Designing a minibinder against a ChrR-like cupin domain protein

The target is a bacterial ChrR-like cupin domain-containing protein, possibly just one domain of it. The site is a patch of strands and loops mixing hydrophobic, polar and charged residues, and the binder is a helical chain of 83 residues. Nothing here is measured: all structures and binding effects come from a model.

Target sequence: MLIRADFSEIAIVKPEDYHWVRSPHGEVERVMFDRIGKEQARATSLVKFSQNSNFPKHQHPLGEEILVLSGVFTENGIDHFPSGWYLRNPHNSNHQVSSKEGSLIFVKLMQMSIYESKEVRINTNDSTNWIVTGNKKICPLYESDFEYTYLEKLNPDQLFINRSDQGIEIFIVSGQLQKEDQIYPTGSWIRFPPKQHAVLTVNKTDTTLYVKTQHLLHAQKNWND

Starting binder: MPDKPLLDWTLEEIKELLREKFGITDEQLEAIMKKFGISEDNPVDLVDNFANADPEEKKFYKELGIDVEKVKKFFRERLKEEQ

The predicted pose of the binder on its target:
Amino acid sequence: MLIRADFSEIAIVKPEDYHWVRSPHGEVERVMFDRIGKEQARATSLVKFSQNSNFPKHQHPLGEEILVLSGVFTENGIDHFPSGWYLRNPHNSNHQVSSKEGSLIFVKLMQMSIYESKEVRINTNDSTNWIVTGNKKICPLYESDFEYTYLEKLNPDQLFINRSDQGIEIFIVSGQLQKEDQIYPTGSWIRFPPKQHAVLTVNKTDTTLYVKTQHLLHAQKNWND
Amino acid sequence: MPDKPLLDWTLEEIKELLREKFGITDEQLEAIMKKFGISEDNPVDLVDNFANADPEEKKFYKELGIDVEKVKKFFRERLKEEQ
């Protein structure tokens, strides 16, 4: 299965274009932003867990990255992650997942280095995890030779300005962006190919973005080799 | 002006524009970059600082004698044209 798998092209999914797909067992629904593979896939998705959902212990080859958008995501019955928590589960990590209240998560699968060995757990609602330098408000999430991942807060009428030779990926956690005549509301996902600049205006309200850079050049190489 | 997107300009190309069009000296620019922690290796951050200057940053520009609103307008217009 190939969904927006041409990393040389801009890829965009807005909430009005969401296509919700129920899992084979009906336990979750997904919006697939990009995908290479079937059930074991390099994937970027929204995942909605039903109330009282429970998944048995399972592994994540090449890792799992999660940003909790609403509700409560629970690991191993005891670790509860409400909205704003960011998680990284390394290659071949193993966990049981549940969601008593239901939850919505932004998830990336099979996109980590096998050499990443530590879990990451960051509460992005905690102001001590934010760095403020001039007009820049950044919550660092992960940095390596192969990616820089962070949240960014922008005020109305600010420009989001980013340049990366290795690609830029954005998910709008809250607020909205505008490019020319197009409005990108909360829940929009945008992936810019390598060597393309991203310039978008914050439209009317405070905006929080998930941003990943430096990751797309290596992703294409891995699948072609 | 260089015939390429603004975000592809070198620091020297940005300095030349600021000198020629806005009368901003290299000394003033060095003070801005030092104050706001902008690396010479990342000229995009300088463009971003001008394009998105907040009230505290504008106060510093004014103390240096720089009309930041004209520079901000020019960079924002160019960036939006190149979207």

Mutations are always in the binder, and each candidate is built on and compared with the best design so far.

1. What does p.Asp48Tyr/p.Asn52Phe/p.Glu57Phe do? Asp48 forms a salt bridge with target Lys136, Asn52 hydrogen-bonds to the target's Leu159 backbone, and Glu57 to target Asn135. Prediction: binding is far weaker. No reliable pose emerges, perhaps because aromatic rings crowd these polar contacts.

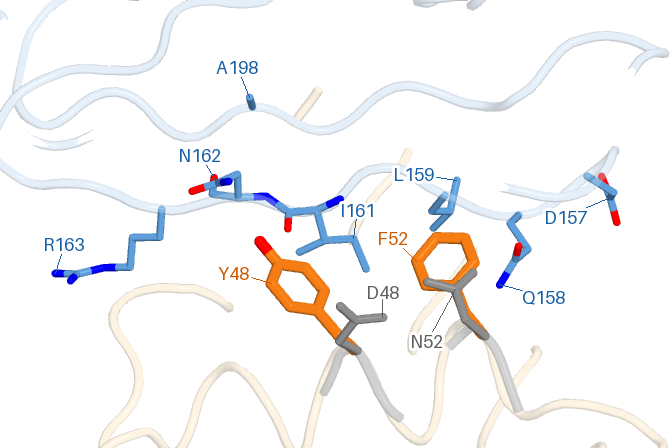
p.Asp48Tyr/p.Asn52Phe overlaid on the earlier pose near target Leu159 and Ile161, with old side chains gray, new ones orange and target residues blue. In every panel, a dashed line is a polar contact in that particular model; the description keeps to bonds found in a majority of the models.

2. How does p.Asn52Tyr/p.Lys73Arg/p.Arg76Lys fare? Asn52 lies against target Gln158 and Leu159, Lys73 has no lasting contact, and Arg76 grips target Asp157 by salt bridge and backbone hydrogen bond. Prediction: this is a much poorer predicted binder. The model cannot place it confidently, leaving the cause open.

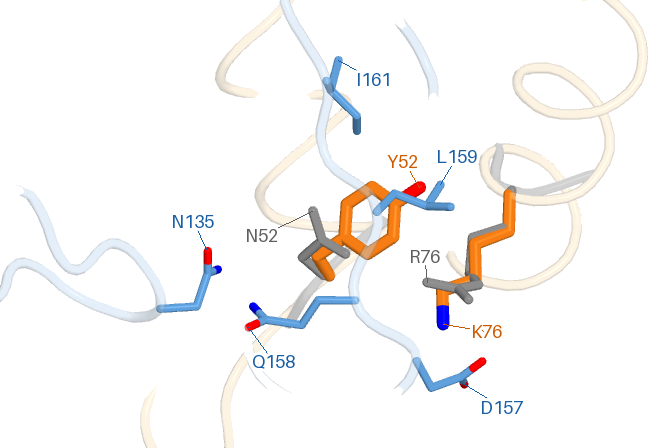
p.Asn52Tyr/p.Arg76Lys overlaid on the earlier pose near target Asp157 and Leu159.

3. What about p.Asp48Thr/p.Glu57Gln, which removes two negative charges? Asp48, in helix 3, touches target Lys136 and Ile161; Glu57, in helix 4, meets target Gly134 and Asn135. Prediction: the pair is expected to help and is carried forward. Thr48 keeps the Ile161 contact without the salt bridge, and Gln57 only grazes Asn135, so contacts do not explain the gain.

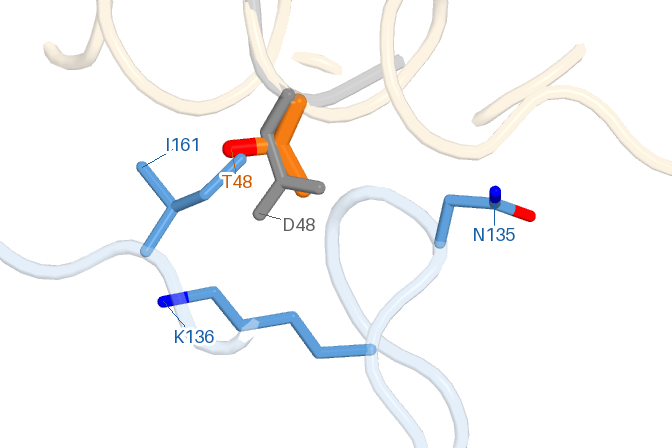
p.Asp48Thr beside target Asn135, Lys136 and Ile161.

4. Does p.Ile38Ala/p.Lys80Arg matter? Loop residue Ile38 brushes target Gly134, and Lys80 brushes target Leu159 and Thr201. Prediction: binding is weaker. Ala38 loses contact and Arg80 adds none. Salt bridges from binder Asp8 and Arg76 also vanish, suggesting an indirect cost.

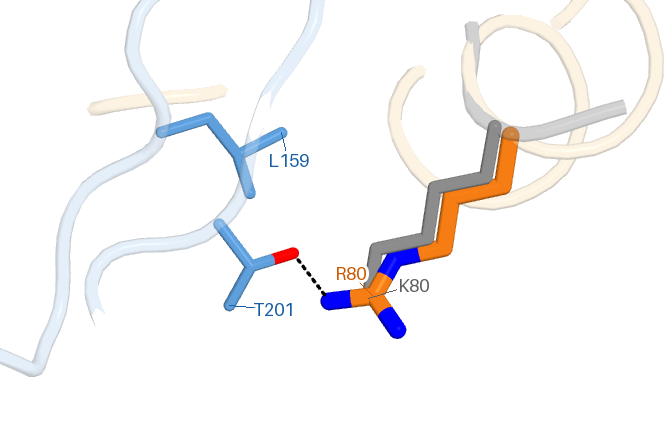
p.Lys80Arg near target Leu159 and Thr201.

5. What follows from p.Asp8Lys/p.Arg76Ile? Loop residue Asp8 bonds to target Arg163 and His197 but sits near the like-charged Asp165; Arg76 holds target Asp157. Prediction: the candidate is predicted to bind far more weakly. Lys8 pairs with Asp165 instead, while Ile76 merely skims target Leu159. The new salt bridge apparently cannot repay the lost bonds.

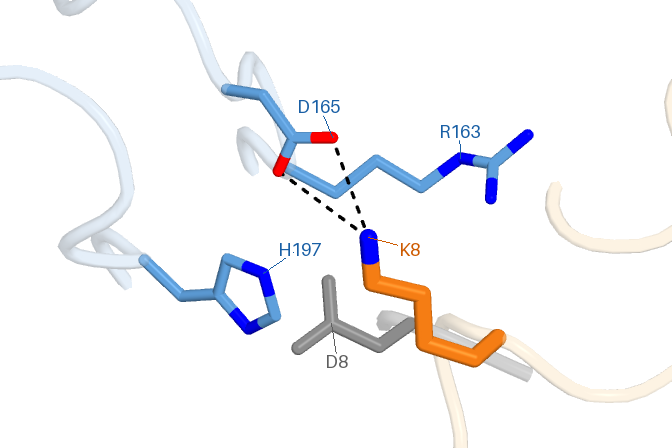
p.Asp8Lys among target Arg163, Asp165 and His197.

6. How does p.Asn52Tyr/p.Arg76Lys do in the current background? Asn52 and Arg76 hydrogen-bond to the target backbone at Leu159 and Asp157, respectively. Prediction: it is expected to hurt badly. Tyr52 still rests on target Gln158 and Leu159 but lacks the hydrogen bond, and Lys76 disengages. Either loss could contribute.

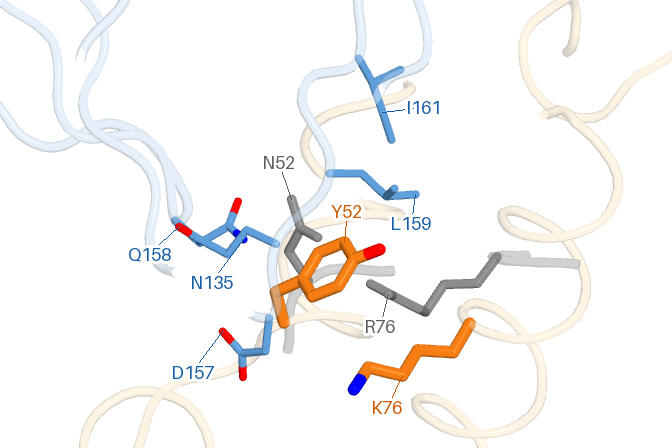
p.Asn52Tyr/p.Arg76Lys beside target Asp157, Gln158 and Leu159.

7. What is the effect of p.Asn49Leu/p.Glu81Lys? Asn49, in helix 3, hardly reaches target Asn135, and Glu81 has no steady contact. Prediction: binding is stronger, and both mutations stay. Leu49 nestles against Asn135 and hydrogen-bonds to it through its backbone, while binder Asp45 gains a salt bridge to target Lys136. A closer fit may be responsible, though Lys81 could act without touching the target.

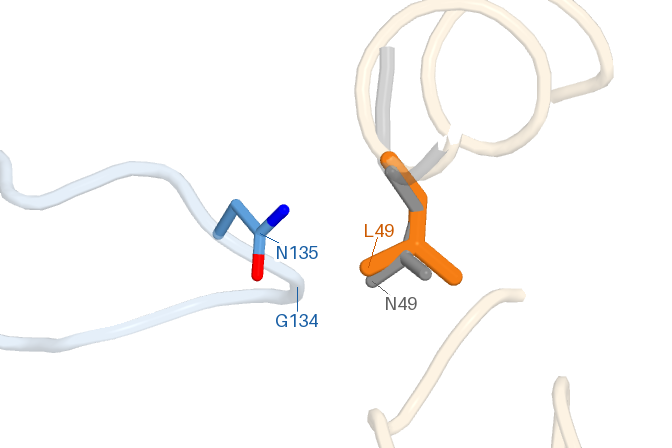
p.Asn49Leu beside target Gly134 and Asn135.

8. What happens with p.Val44Thr/p.Leu79Lys? Val44 leans on target Arg163, and Leu79, in helix 5, covers target Ile161 and Val199. Prediction: the pair is strongly deleterious. No dependable pose remains. Putting a charge against a hydrophobic patch is a plausible cause, although Thr44 also adds polarity.

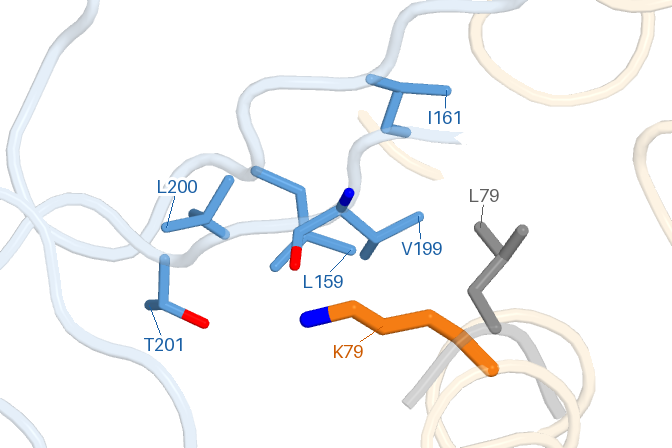
p.Leu79Lys overlaid on the earlier pose near target Ile161 and Val199.

9. Does p.Phe36Thr/p.Ile38Leu change anything? Phe36 shares a backbone hydrogen bond with target Gly134, which Ile38 lightly touches. Prediction: the pair is neutral and is not kept. The bond survives and both new residues press on Gly134, but contacts with target Asn135 are lost, possibly offsetting the gain.

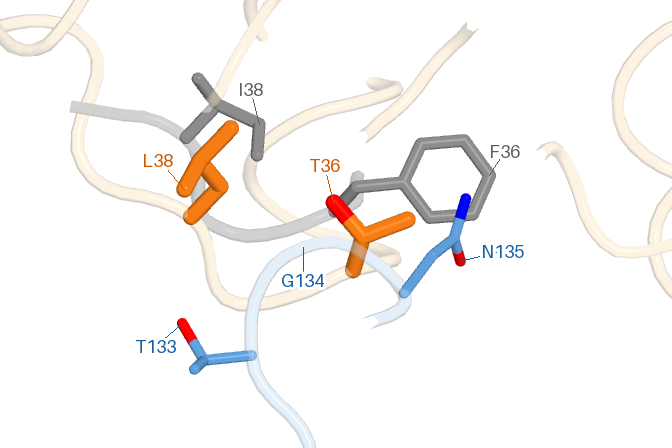
p.Phe36Thr/p.Ile38Leu beside target Thr133, Gly134 and Asn135.

10. How does p.Leu49Met/p.Asn52Leu compare? Both original residues contact target Asn135, and Asn52 also bonds to the target's Leu159 backbone. Prediction: binding is much weaker. The pose changes, with Met49 out of contact and Leu52 against target Ile131, Thr133, Lys136 and Ile138. Losing Asn52's amide may remove a positioning contact.

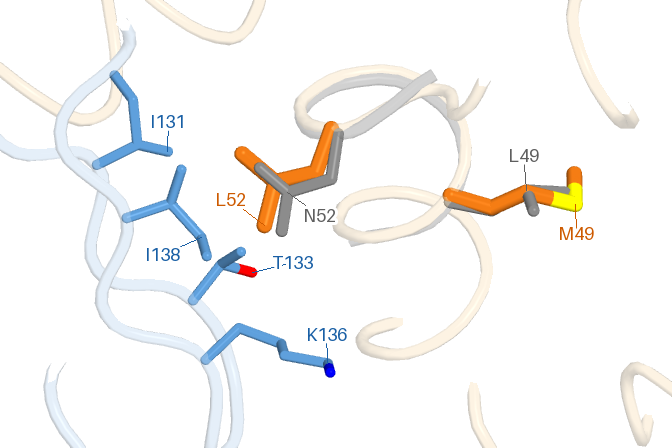
p.Leu49Met/p.Asn52Leu near target Ile131, Thr133, Lys136 and Ile138, with the old binder overlaid on the new pose.

11. What does p.Ile24Phe/p.Asp45Glu bring? Ile24 sits in a loop without steady target contact, while Asp45 pairs with target Lys136. Prediction: this is a poorer predicted binder. Neither new residue engages the target. Glutamate keeps the charge, but its extra length may misplace it.

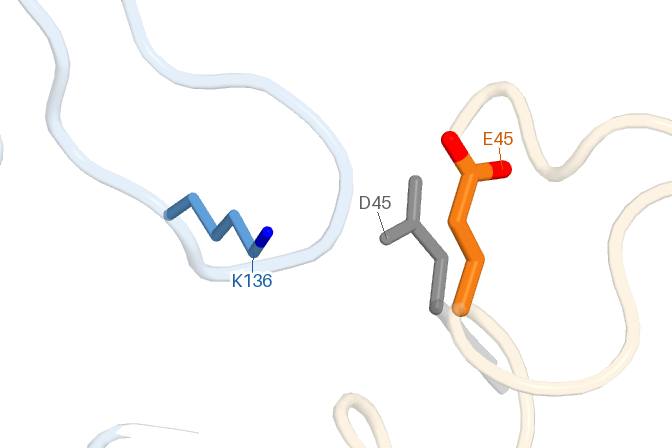
p.Asp45Glu near target Lys136.

12. And p.Ile14Tyr/p.Ile24Phe/p.Leu49Gln? Neither isoleucine holds a target contact, and Leu49 rests on target Asn135. Prediction: the candidate is predicted to bind more tightly and becomes the best design so far. Gln49 hydrogen-bonds to Asn135 and to the target backbone at Thr133 and Asn135, although binder Asp8 loses its salt bridge. A long amide seems suited to this polar stretch, but Tyr14 and Phe24, still out of contact, may contribute.

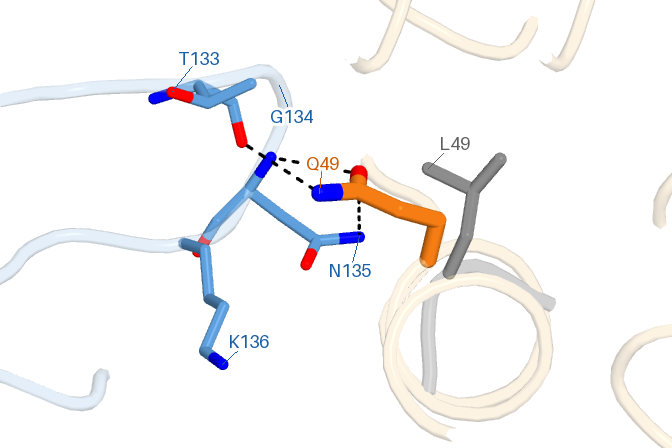
p.Leu49Gln beside target Thr133, Gly134, Asn135 and Lys136.

13. What does shortening two side chains with p.Thr48Ser/p.Gln49Asn do? Thr48 now lies against target Lys136, and Gln49 bonds to target Thr133 and Asn135. Prediction: it is expected to hurt considerably. Ser48 contacts target Asn135 and Ile161, but Asn49 scarcely meets Asn135. Its amide probably falls short of glutamine's partners.

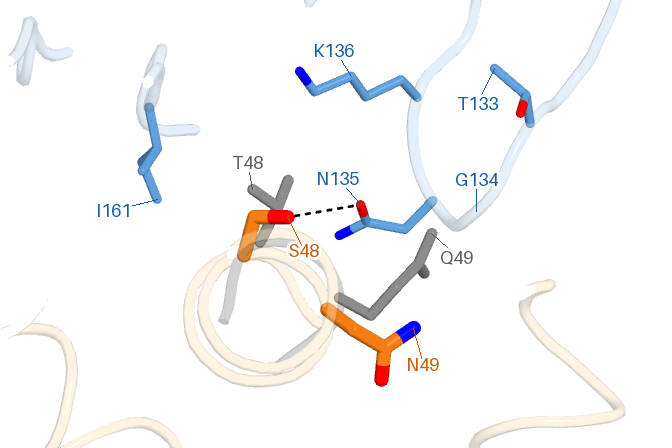
p.Thr48Ser/p.Gln49Asn near target Thr133, Asn135, Lys136 and Ile161.

14. How does p.Asp8Leu/p.Val44Trp perform? Asp8 hydrogen-bonds to target His197, and Val44 touches target Arg163. Prediction: binding is far weaker. There is no trustworthy pose. Leucine's side chain cannot hydrogen-bond, and tryptophan may be too bulky here.

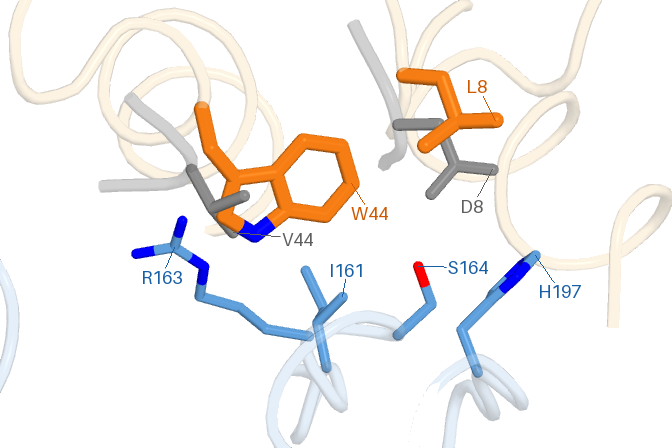
p.Asp8Leu/p.Val44Trp near target Arg163 and His197.

15. What of p.Asp8Glu/p.Asn52His, which keeps both positions polar? Asp8 bonds to target His197, and Asn52 to target Asn135 and Leu159. Prediction: the pair is highly deleterious. Glu8 touches His197 without the hydrogen bond. His52 keeps the Leu159 bond but leaves Asn135, and binder Gln49 loses its bonds to the target backbone. Exact shape seems to matter alongside polarity.

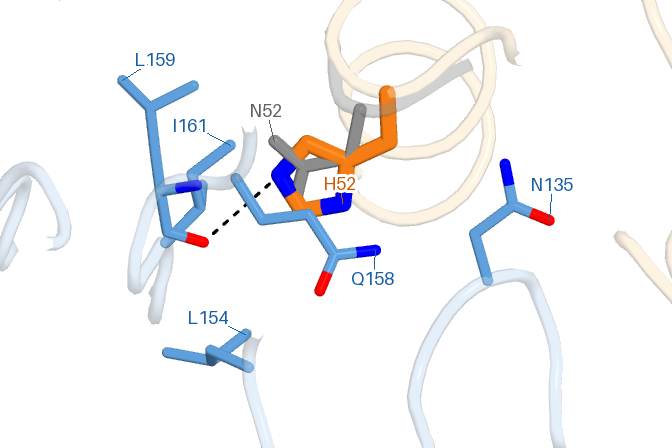
p.Asn52His beside target Asn135, Gln158 and Leu159.

16. What results from p.Ser39Asp/p.Arg76Lys? Loop residue Ser39 has no steady contact, while Arg76 engages target Asp157 and Leu159. Prediction: the candidate is predicted to bind much more weakly. Lys76 retains arginine's contacts and Asp39 makes none, so neither directly explains the drop. Binder Asp45's separation from target Lys136 may play a part.

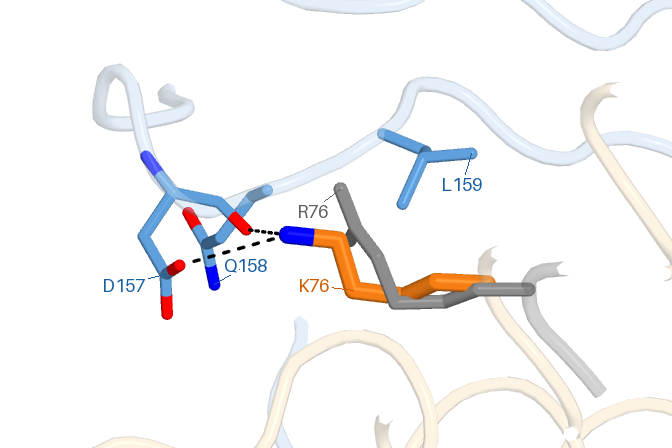
p.Arg76Lys beside target Asp157, Gln158 and Leu159.

17. How does p.Lys80Ser/p.Gln83Tyr fare? Lys80 grazes target Leu159 and Thr201, and the terminal Gln83 rests on target Val199. Prediction: binding is weaker. Ser80 loses contact, while Tyr83 reaches target Lys179, His197 and Val199. Binder Asp8 no longer lies against His197, so the ring may be competing with it.

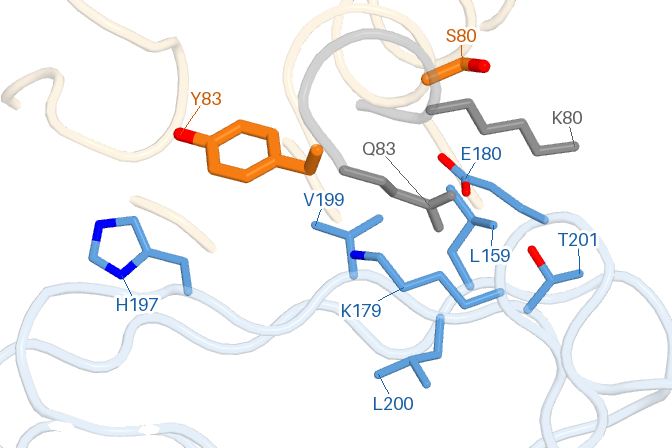
p.Lys80Ser/p.Gln83Tyr near target Lys179, His197, Val199 and Thr201.

The overall best is candidate 12, carrying p.Ile14Tyr/p.Ile24Phe/p.Asp48Thr/p.Asn49Gln/p.Glu57Gln/p.Glu81Lys. It is a far better predicted binder than the start, with a confidently modelled interface.

Final binder: MPDKPLLDWTLEEYKELLREKFGFTDEQLEAIMKKFGISEDNPVDLVTQFANADPEQKKFYKELGIDVEKVKKFFRERLKKEQ

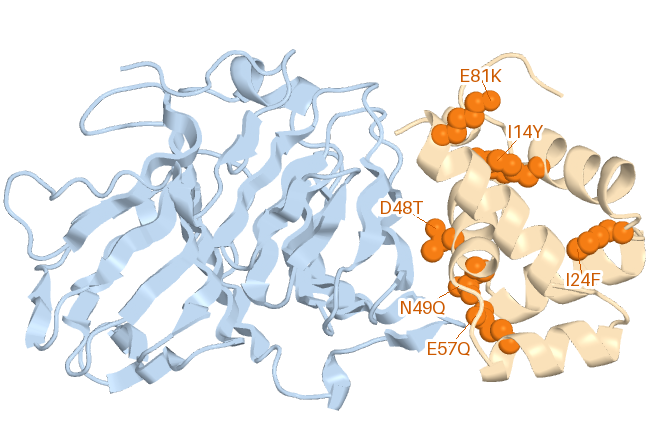
The final complex, with the target pale blue, the binder pale orange and side chains that differ from the start as orange spheres.

What does this target want? The predictions favor a hydrophobic center, with binder Leu7 and Leu79 on target Ile161, Leu79 also on Val199, and compact Val44 against target Arg163. Around it they favor well-fitted polar side chains: the amides of Gln49, Asn52 and Gln57 at target Asn135, with Asn52 also bonding to the Leu159 backbone. Among charged residues, they favor Asp8 at target His197, Asp45 at target Lys136 and Arg76 at target Asp157, where Thr48 suffices as Asp45's uncharged neighbor.

They disfavor replacing Asn52 or Arg76, bulky rings at 44 or 48, a charge at 79, shortening Gln49, and lengthening Asp8 or Asp45. Every candidate changes several residues at once, so these preferences are inferred from combinations.